Student: The target is a DUF1905 domain-containing protein from an Actinomycetota bacterium: MPYEFKTKGELFEWRGPAPFYFVKVDPKTSALIKQRSRALSYGWGVLHVNGEISGIKFETALIPKDETYYFPIKNAVRQTLDLQLDDEVRIEFNLGKGIA

The starting nanobody, numbered sequentially along its chain, is: EVQLAESGGGLVEPGGSLRLSCAASGRIVMIFLMGWGRQAPGKQRELVATINILGGKRYVDSVKGRFTISRDNAKNTVYLQMNSLKPEDTAVYYCNAEAELLSGHVVYSWGQGTQVTVSS

Co-folded model of the target and the binder:
């Protein structure tokens, strides 16, 4: 299945109750997602995504914040690909349907 | 899966306050979003407020300025501070969450609900 969206960014750690790992979506791609989210009737939350990094498929949610989106990077994906902080990560993905 | 346990509902006079709490438990990796919906008798459930893991918040217009959502990520708990309550706020309030499970799946769940009644 072809992916509609691509982004790349540096892997960083955000420490909540535990360390979580994210890539910030670039501004150009963030604008495209915002346009698409309106067409998909997303209203009230995070955007469900299906994506792929270097051949590894995953399901997650994009977290909107400050006119951009943050891509959570699962520990399993990070460990399988041996991703390090500040590595450039390239992500291909599609948006799913919004929550009820 | 995800179990959501609401508390804090009750009977209160117009103008009063209540604080709702909801704790999430289960085989959870990350909770992307927590929030509250409500359902008054004979009406469809409506979303009231949401807060994402990074602190982004949304409110339905009818509660803006009166309700405040917050979350404690260490406890997987969401709160709804409800001030200046009106009779039209009377409803069963349901917690919701969107979470990644240990399975790698993303699920969206609702709790059992807690009754809020605003009456003179």
């Amino acid at each position: 299945m072809p992916y509609e969206f691509k982004t790349k960014g540096e892997l960083f750690e955000w420490r909540g109750p535990a360390p979580f790992y994210f890539v910030k979506v670039d501004p150009k791609t963030s604008a495209l997602i915002k346009q698409r989210s309106r067409a998909l009737s997303y209203g009230w939350g995070v955007l469900h995504v299906n994506g792929e990094i270097s051949g590894i498929k995953f399901e997650t949610a994009l977290i909107p914040k400050d006119e951009t989106y943050y891509f959570p990077i699962k520990n399993a994906v990070r460990q399988t690909l041996d991703l390090q902080l500040d590595d450039e990560v390239r992500i291909e993905f599609n948006l799913g349907k919004g929550i009820a | 899966e995800v179990q959501l346990a609401e508390s804090g509902g009750g009977l209160v006079e117009p103008g009063g306050s209540l604080r709702l709490s909801c704790a999430a438990s289960g085989r959870i990796v990350m909770i992307f979003l927590m929030g509250w919906g409500r359902q008054a008798p004979g009406k469809q459930r409506e979303l009231v407020a949401t807060i994402n893991i990074l602190g982004g918040k949304r409110y339905v217009d009818s509660v803006k300025g009166r309700f405040t959502i917050s979350r404690d990520n260490a406890k997987n708990t969401v709160y709804l501070q409800m001030n200046s309550l009106k009779p039209e706020d009377t409803a069963v309030y349901y917690c919701n969450a969107e979470a990644e499970l240990l399975s790698g799946h993303v699920v969206y769940s609702w709790g059992q609900g807690t009754q809020v009644t605003v009456s003179s």

Tutor: All structures and binding outcomes here are computational predictions, with nothing measured.

Student: What does F32L do in the binder's CDR1?

Tutor: Predicted affinity is lower, so Phe32 stays. Its ring lies against the target's Val46, Ala61, Ile63 and Pro72, while leucine keeps only Val46 and Ile63. The smaller side chain probably covers too little of this hydrophobic patch.

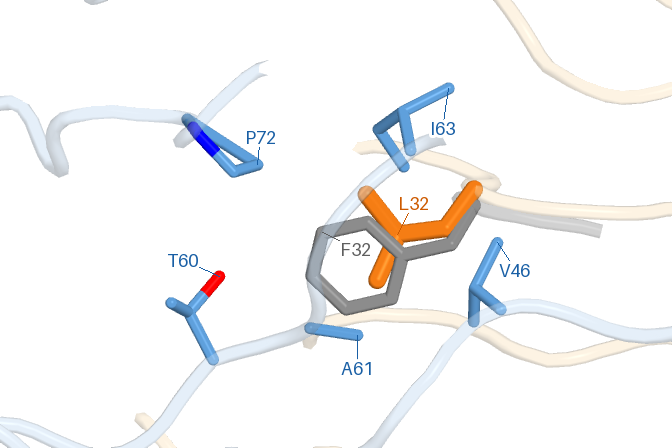
F32L beside target Val46, Thr60, Ala61, Ile63 and Pro72, with the old side chain gray, the new one orange and the target's residues blue. These views use one predicted model apiece and draw its polar contacts as dashes; only those that persist from model to model count as bonds in the text.

Student: What about E98D, in CDR3?

Tutor: It is predicted to bind more tightly and becomes the working design. Glutamate touches target Val46; aspartate keeps that contact and also hydrogen-bonds to target His48. The shorter side chain may fit better, although binder Met30 loses target Pro72 and binder Thr50 loses target Trp44.

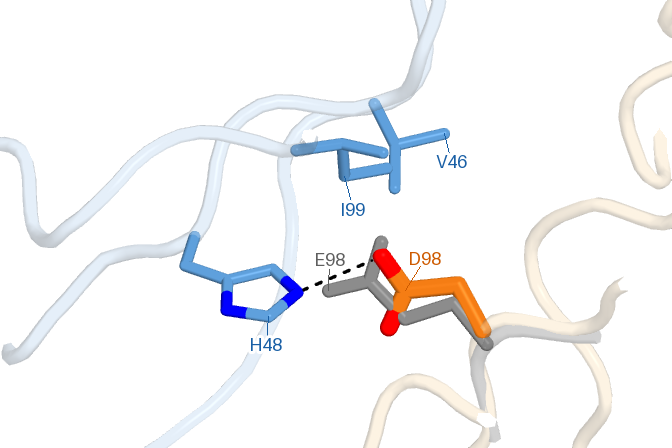
E98D with target Val46, His48 and Ile99.

Student: And V29S, in CDR1?

Tutor: Predicted binding is essentially unchanged, so we keep valine. It has no steady contact with the target, and serine only grazes target Phe20. The binder's Met30 and Thr50 regain their lost contacts, without evident benefit.

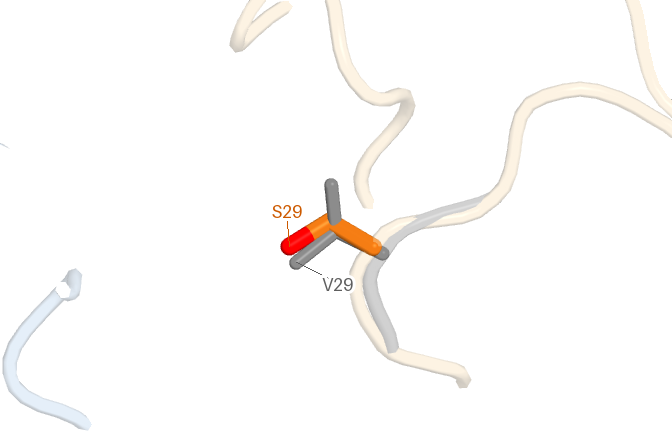
V29S, with no target residue near enough to draw.

Student: How does G56V fare in CDR2?

Tutor: Predicted affinity increases, and Val56 joins the working design. Glycine makes no lasting contact, whereas valine rests against target Lys65, and binder Thr50 meets target Trp44 again. Lysine's long hydrocarbon stem may offer valine a suitable nonpolar surface.

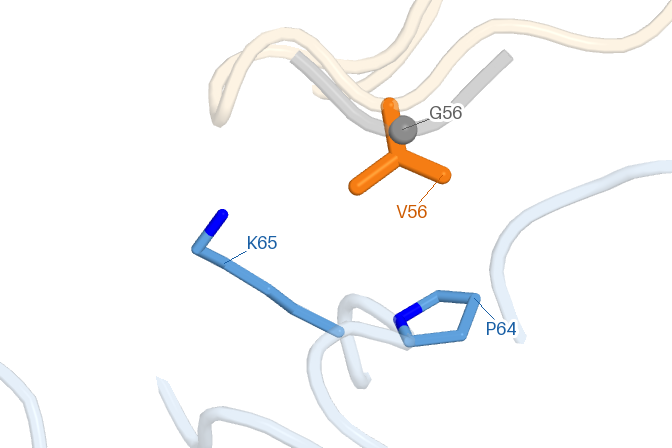
G56V near target Pro64 and Lys65.

Student: What happens with G104R, in CDR3?

Tutor: This candidate is predicted to bind more weakly, so glycine remains. Its backbone hydrogen-bonds to target Lys74; arginine loses that bond and brings a positive charge near the lysine. Binder His105 and Val106 also lose their hydrogen bonds to target Glu59, suggesting that repulsion or bulk displaces the loop.

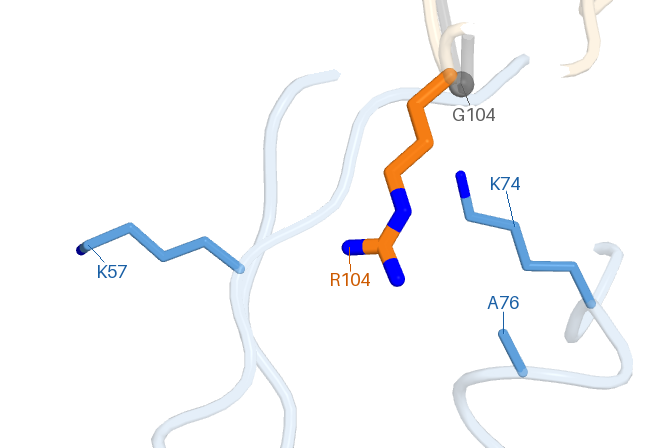
G104R among target Lys57, Lys74 and Ala76.

Student: Back in CDR1, what about M30F?

Tutor: Predicted binding is reduced, and we keep Met30. Both side chains touch target Phe20, but with phenylalanine, binder Ile53 loses target Ile63. The rigid ring may disturb nearby packing that flexible methionine accommodates.

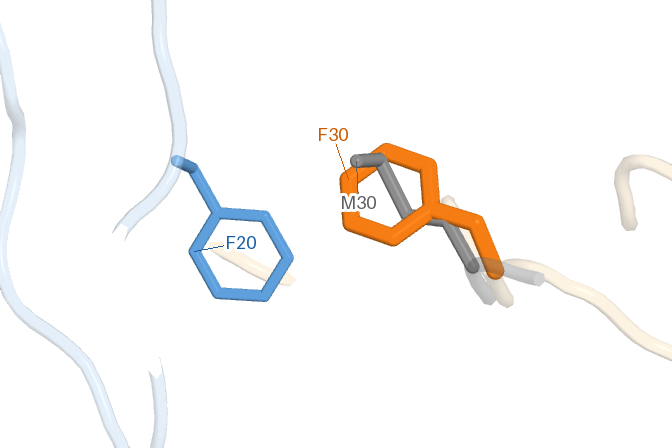
M30F beside target Phe20.

Student: What does L54F do in CDR2?

Tutor: Predicted affinity is higher, so Phe54 is carried forward. Leucine and phenylalanine contact the same target residues: Trp14, Phe22, Ile63, Lys65 and Tyr70. A broad ring plausibly fills this aromatic-rich pocket better. Binder Ile53 also gains target Trp14, while binder Val56 loses target Lys65.

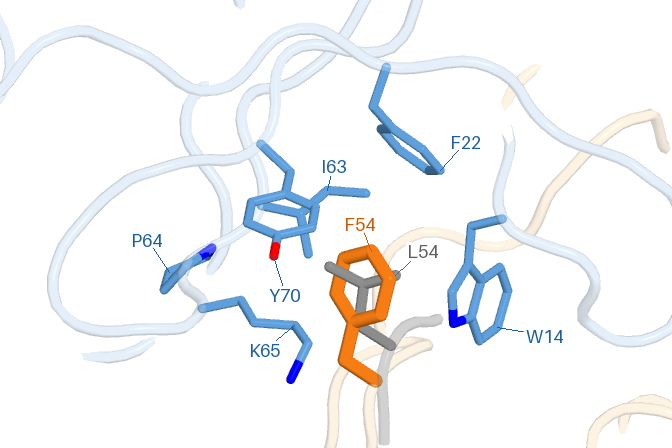
L54F among target Trp14, Phe22, Ile63, Pro64, Lys65 and Tyr70.

Student: And L33N, in CDR1?

Tutor: It scores about level with the working design, which keeps leucine. Leu33 touches target Gly45 and Val46, and asparagine holds only Val46. Binder Phe32 gains target Pro72 while binder Asp98 loses some contact with target His48, so these shifts may offset each other.

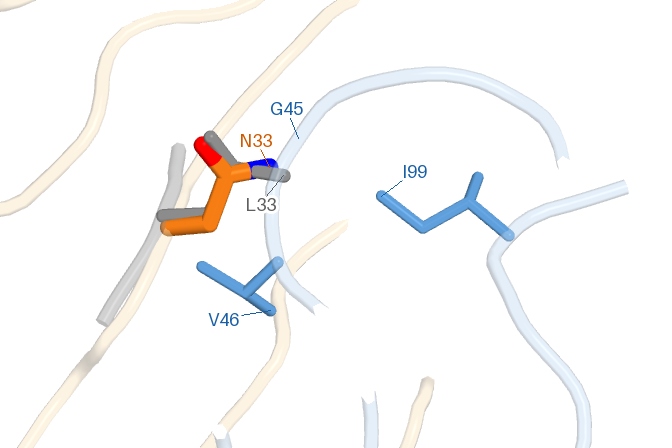
L33N with target Gly45, Val46 and Ile99.

Student: What if CDR2 takes F54E?

Tutor: Predicted affinity decreases sharply, so Phe54 stays. Glutamate forms salt bridges with target Arg15 and Lys65 and still touches Trp14, but gives up Phe22, Ile63 and Tyr70. The binder's Asn52 also loses its contacts with target Ile63 and Pro64. Charge pairing apparently cannot make up for vacating the hydrophobic pocket.

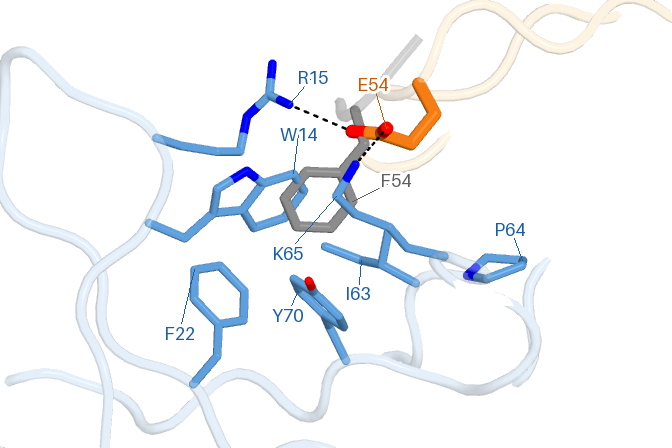
F54E with target Trp14, Arg15, Phe22, Ile63, Pro64, Lys65 and Tyr70.

Student: How about T50L, also in CDR2?

Tutor: Predicted affinity holds steady, and threonine is retained. Either residue leans on target Trp44, so extra hydrophobic bulk seems to add little, even though binder Asp98 picks up target Ile99.

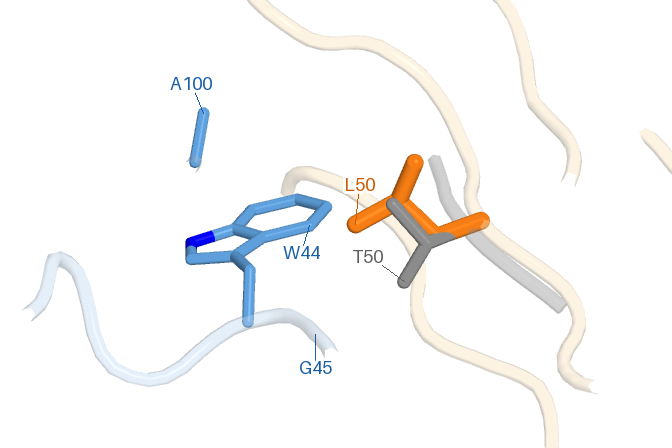
T50L near target Trp44, Gly45 and Ala100.

Student: And N52S, in the same loop?

Tutor: Predicted binding is about the same, so Asn52 remains. Asparagine contacts target Ile63 and hydrogen-bonds to the backbone of target Pro64. Serine loses the bond and only brushes Ile63, which binder Ile53 also lets go. These interactions appear dispensable.

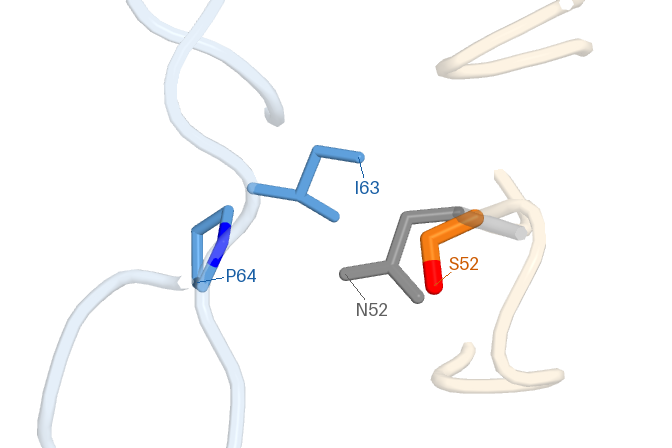
N52S beside target Ile63 and Pro64.

Student: What does F32V do in CDR1?

Tutor: It scores below the working design, and we keep phenylalanine. The ring now spans target Val46, Thr60, Ala61 and Ile63, while valine reaches only Val46 and Ile63. As with leucine, the lost coverage probably matters, despite new contacts from the binder's Met30, Glu100 and His105.

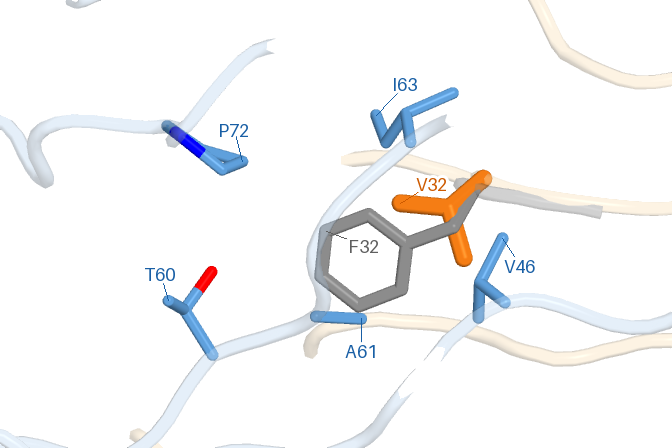
F32V with target Val46, Thr60, Ala61, Ile63 and Pro72.

Student: What about D98V, in CDR3?

Tutor: Predicted binding is effectively unchanged, so aspartate stays. Valine keeps target Val46 but trades target His48, hydrogen bond included, for nonpolar contact with target Ile99. The acidic group therefore looks optional.

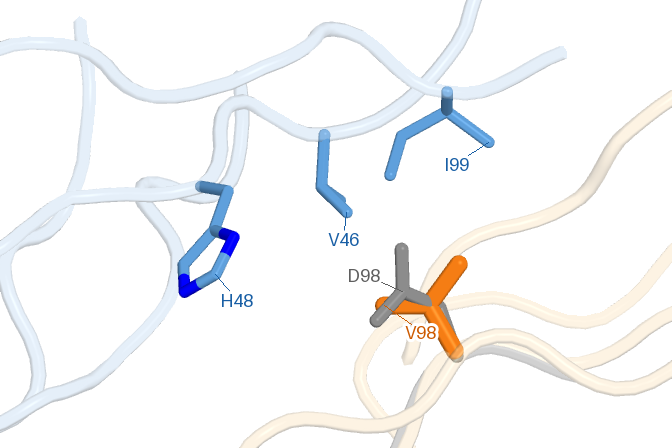
D98V with target Val46, His48 and Ile99.

Student: And D98N?

Tutor: Predicted affinity is again similar, and we keep Asp98. Asparagine likewise contacts target Val46 and Ile99 without bonding to His48. Aspartate, valine and asparagine are all shorter than the original glutamate, so length may explain the earlier gain better than the hydrogen bond does.

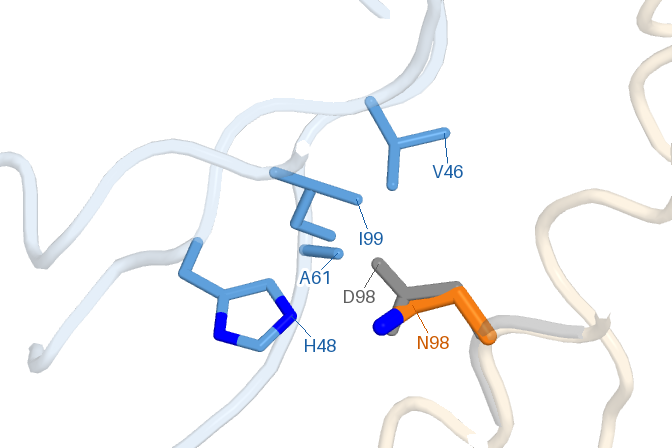
D98N with target Val46, His48, Ala61 and Ile99.

Student: How does F54I fare in CDR2?

Tutor: It is predicted to bind more weakly, leaving Phe54 in place. Isoleucine reaches the same target residues as the ring, though binder Ile53 loses target Trp14. Since leucine also ranks below phenylalanine, the pocket seems to reward size or aromatic shape beyond hydrophobicity alone.

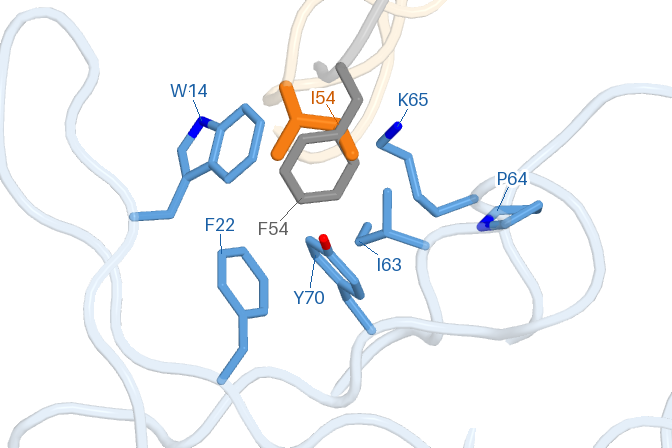
F54I among target Trp14, Phe22, Ile63, Pro64, Lys65 and Tyr70.

Student: What about R58S, further along CDR2?

Tutor: Predicted affinity hardly moves, and arginine is kept. Both residues touch target Trp44, which suggests that neither length nor positive charge is needed here.

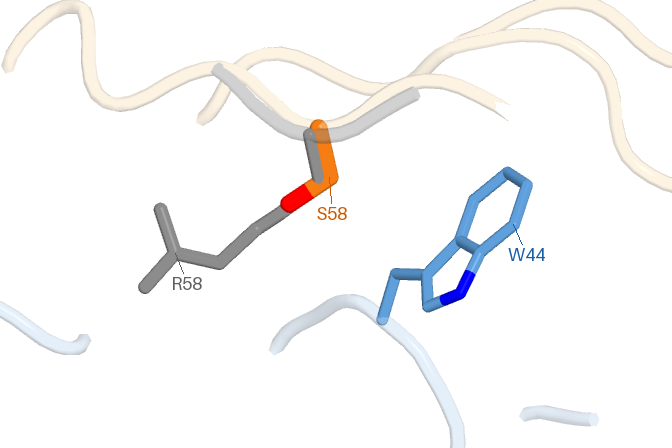
R58S beside target Trp44.

Student: What happens with N52V, in that loop?

Tutor: The candidate scores on a par with the working design, so asparagine stays. Valine retains target Ile63 but cannot form the side-chain hydrogen bond to target Pro64. As with serine, losing that bond seems to cost little.

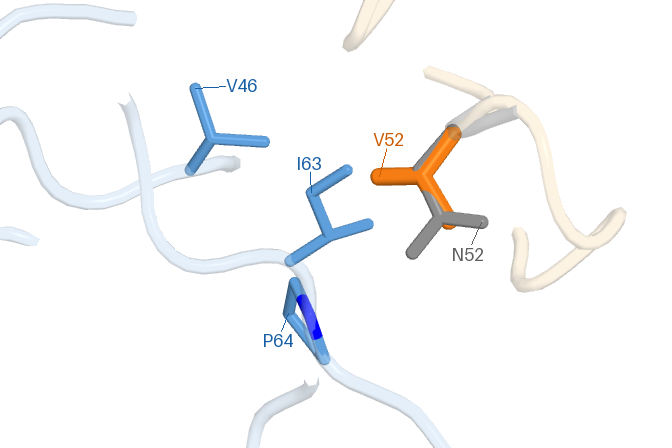
N52V with target Val46, Ile63 and Pro64.

Student: And R58K, also in CDR2?

Tutor: Predicted binding shows no real change, and Arg58 remains. Lysine keeps the contact with target Trp44 and adds a hydrogen bond to the backbone of target Gly43, which apparently contributes little.

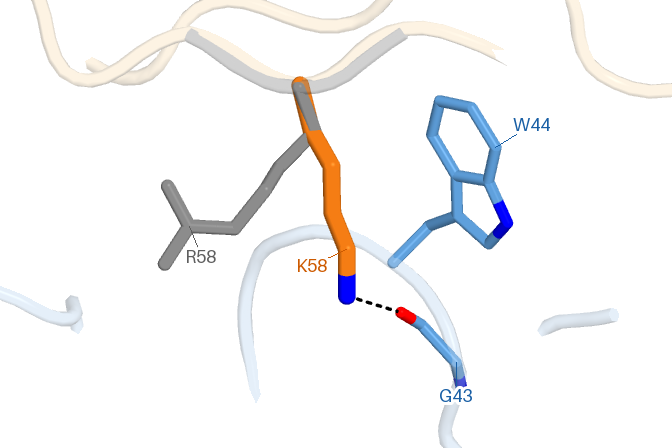
R58K near target Gly43 and Trp44.

Student: Which design comes out best overall?

Tutor: The one carrying E98D, G56V and L54F. Its predicted affinity is far higher than that of the starting nanobody, and its interface is modelled with confidence. Its sequence is: EVQLAESGGGLVEPGGSLRLSCAASGRIVMIFLMGWGRQAPGKQRELVATINIFGVKRYVDSVKGRFTISRDNAKNTVYLQMNSLKPEDTAVYYCNADAELLSGHVVYSWGQGTQVTVSS

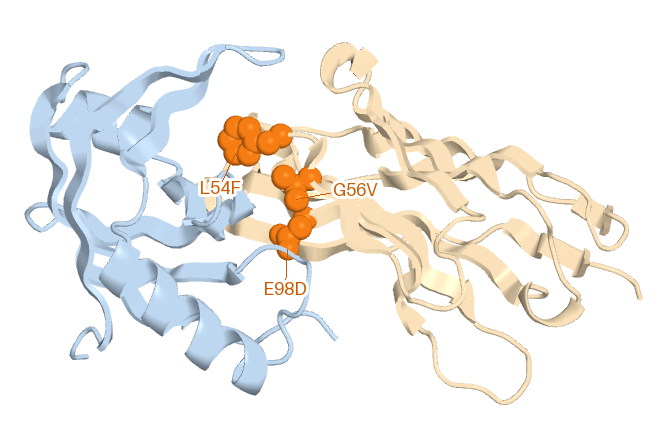
The final complex, with the target pale blue, the binder pale orange and the side chains that differ from the start as orange spheres.

Student: So what does this target want from a binder?

Tutor: The predictions favor aromatic rings at binder positions 54 and 32. Phe54 occupies the pocket formed by the target's Trp14, Phe22, Ile63, Lys65 and Tyr70, while Phe32 covers the target's Val46, Thr60, Ala61 and Ile63.

Around these anchors, they favor a compact residue at binder position 98, methionine over phenylalanine at 30, and glycine over arginine at 104. Valine is preferred to glycine at 56, though it has no steady target contact in the final model, so the reason is uncertain. Binder positions 29, 33, 50, 52 and 58 tolerate the substitutions tried.

They argue against smaller aliphatic residues at either anchor, a bulky positive side chain beside target Lys74, and above all replacing the binder's Phe54 with an acidic residue, even one that forms salt bridges.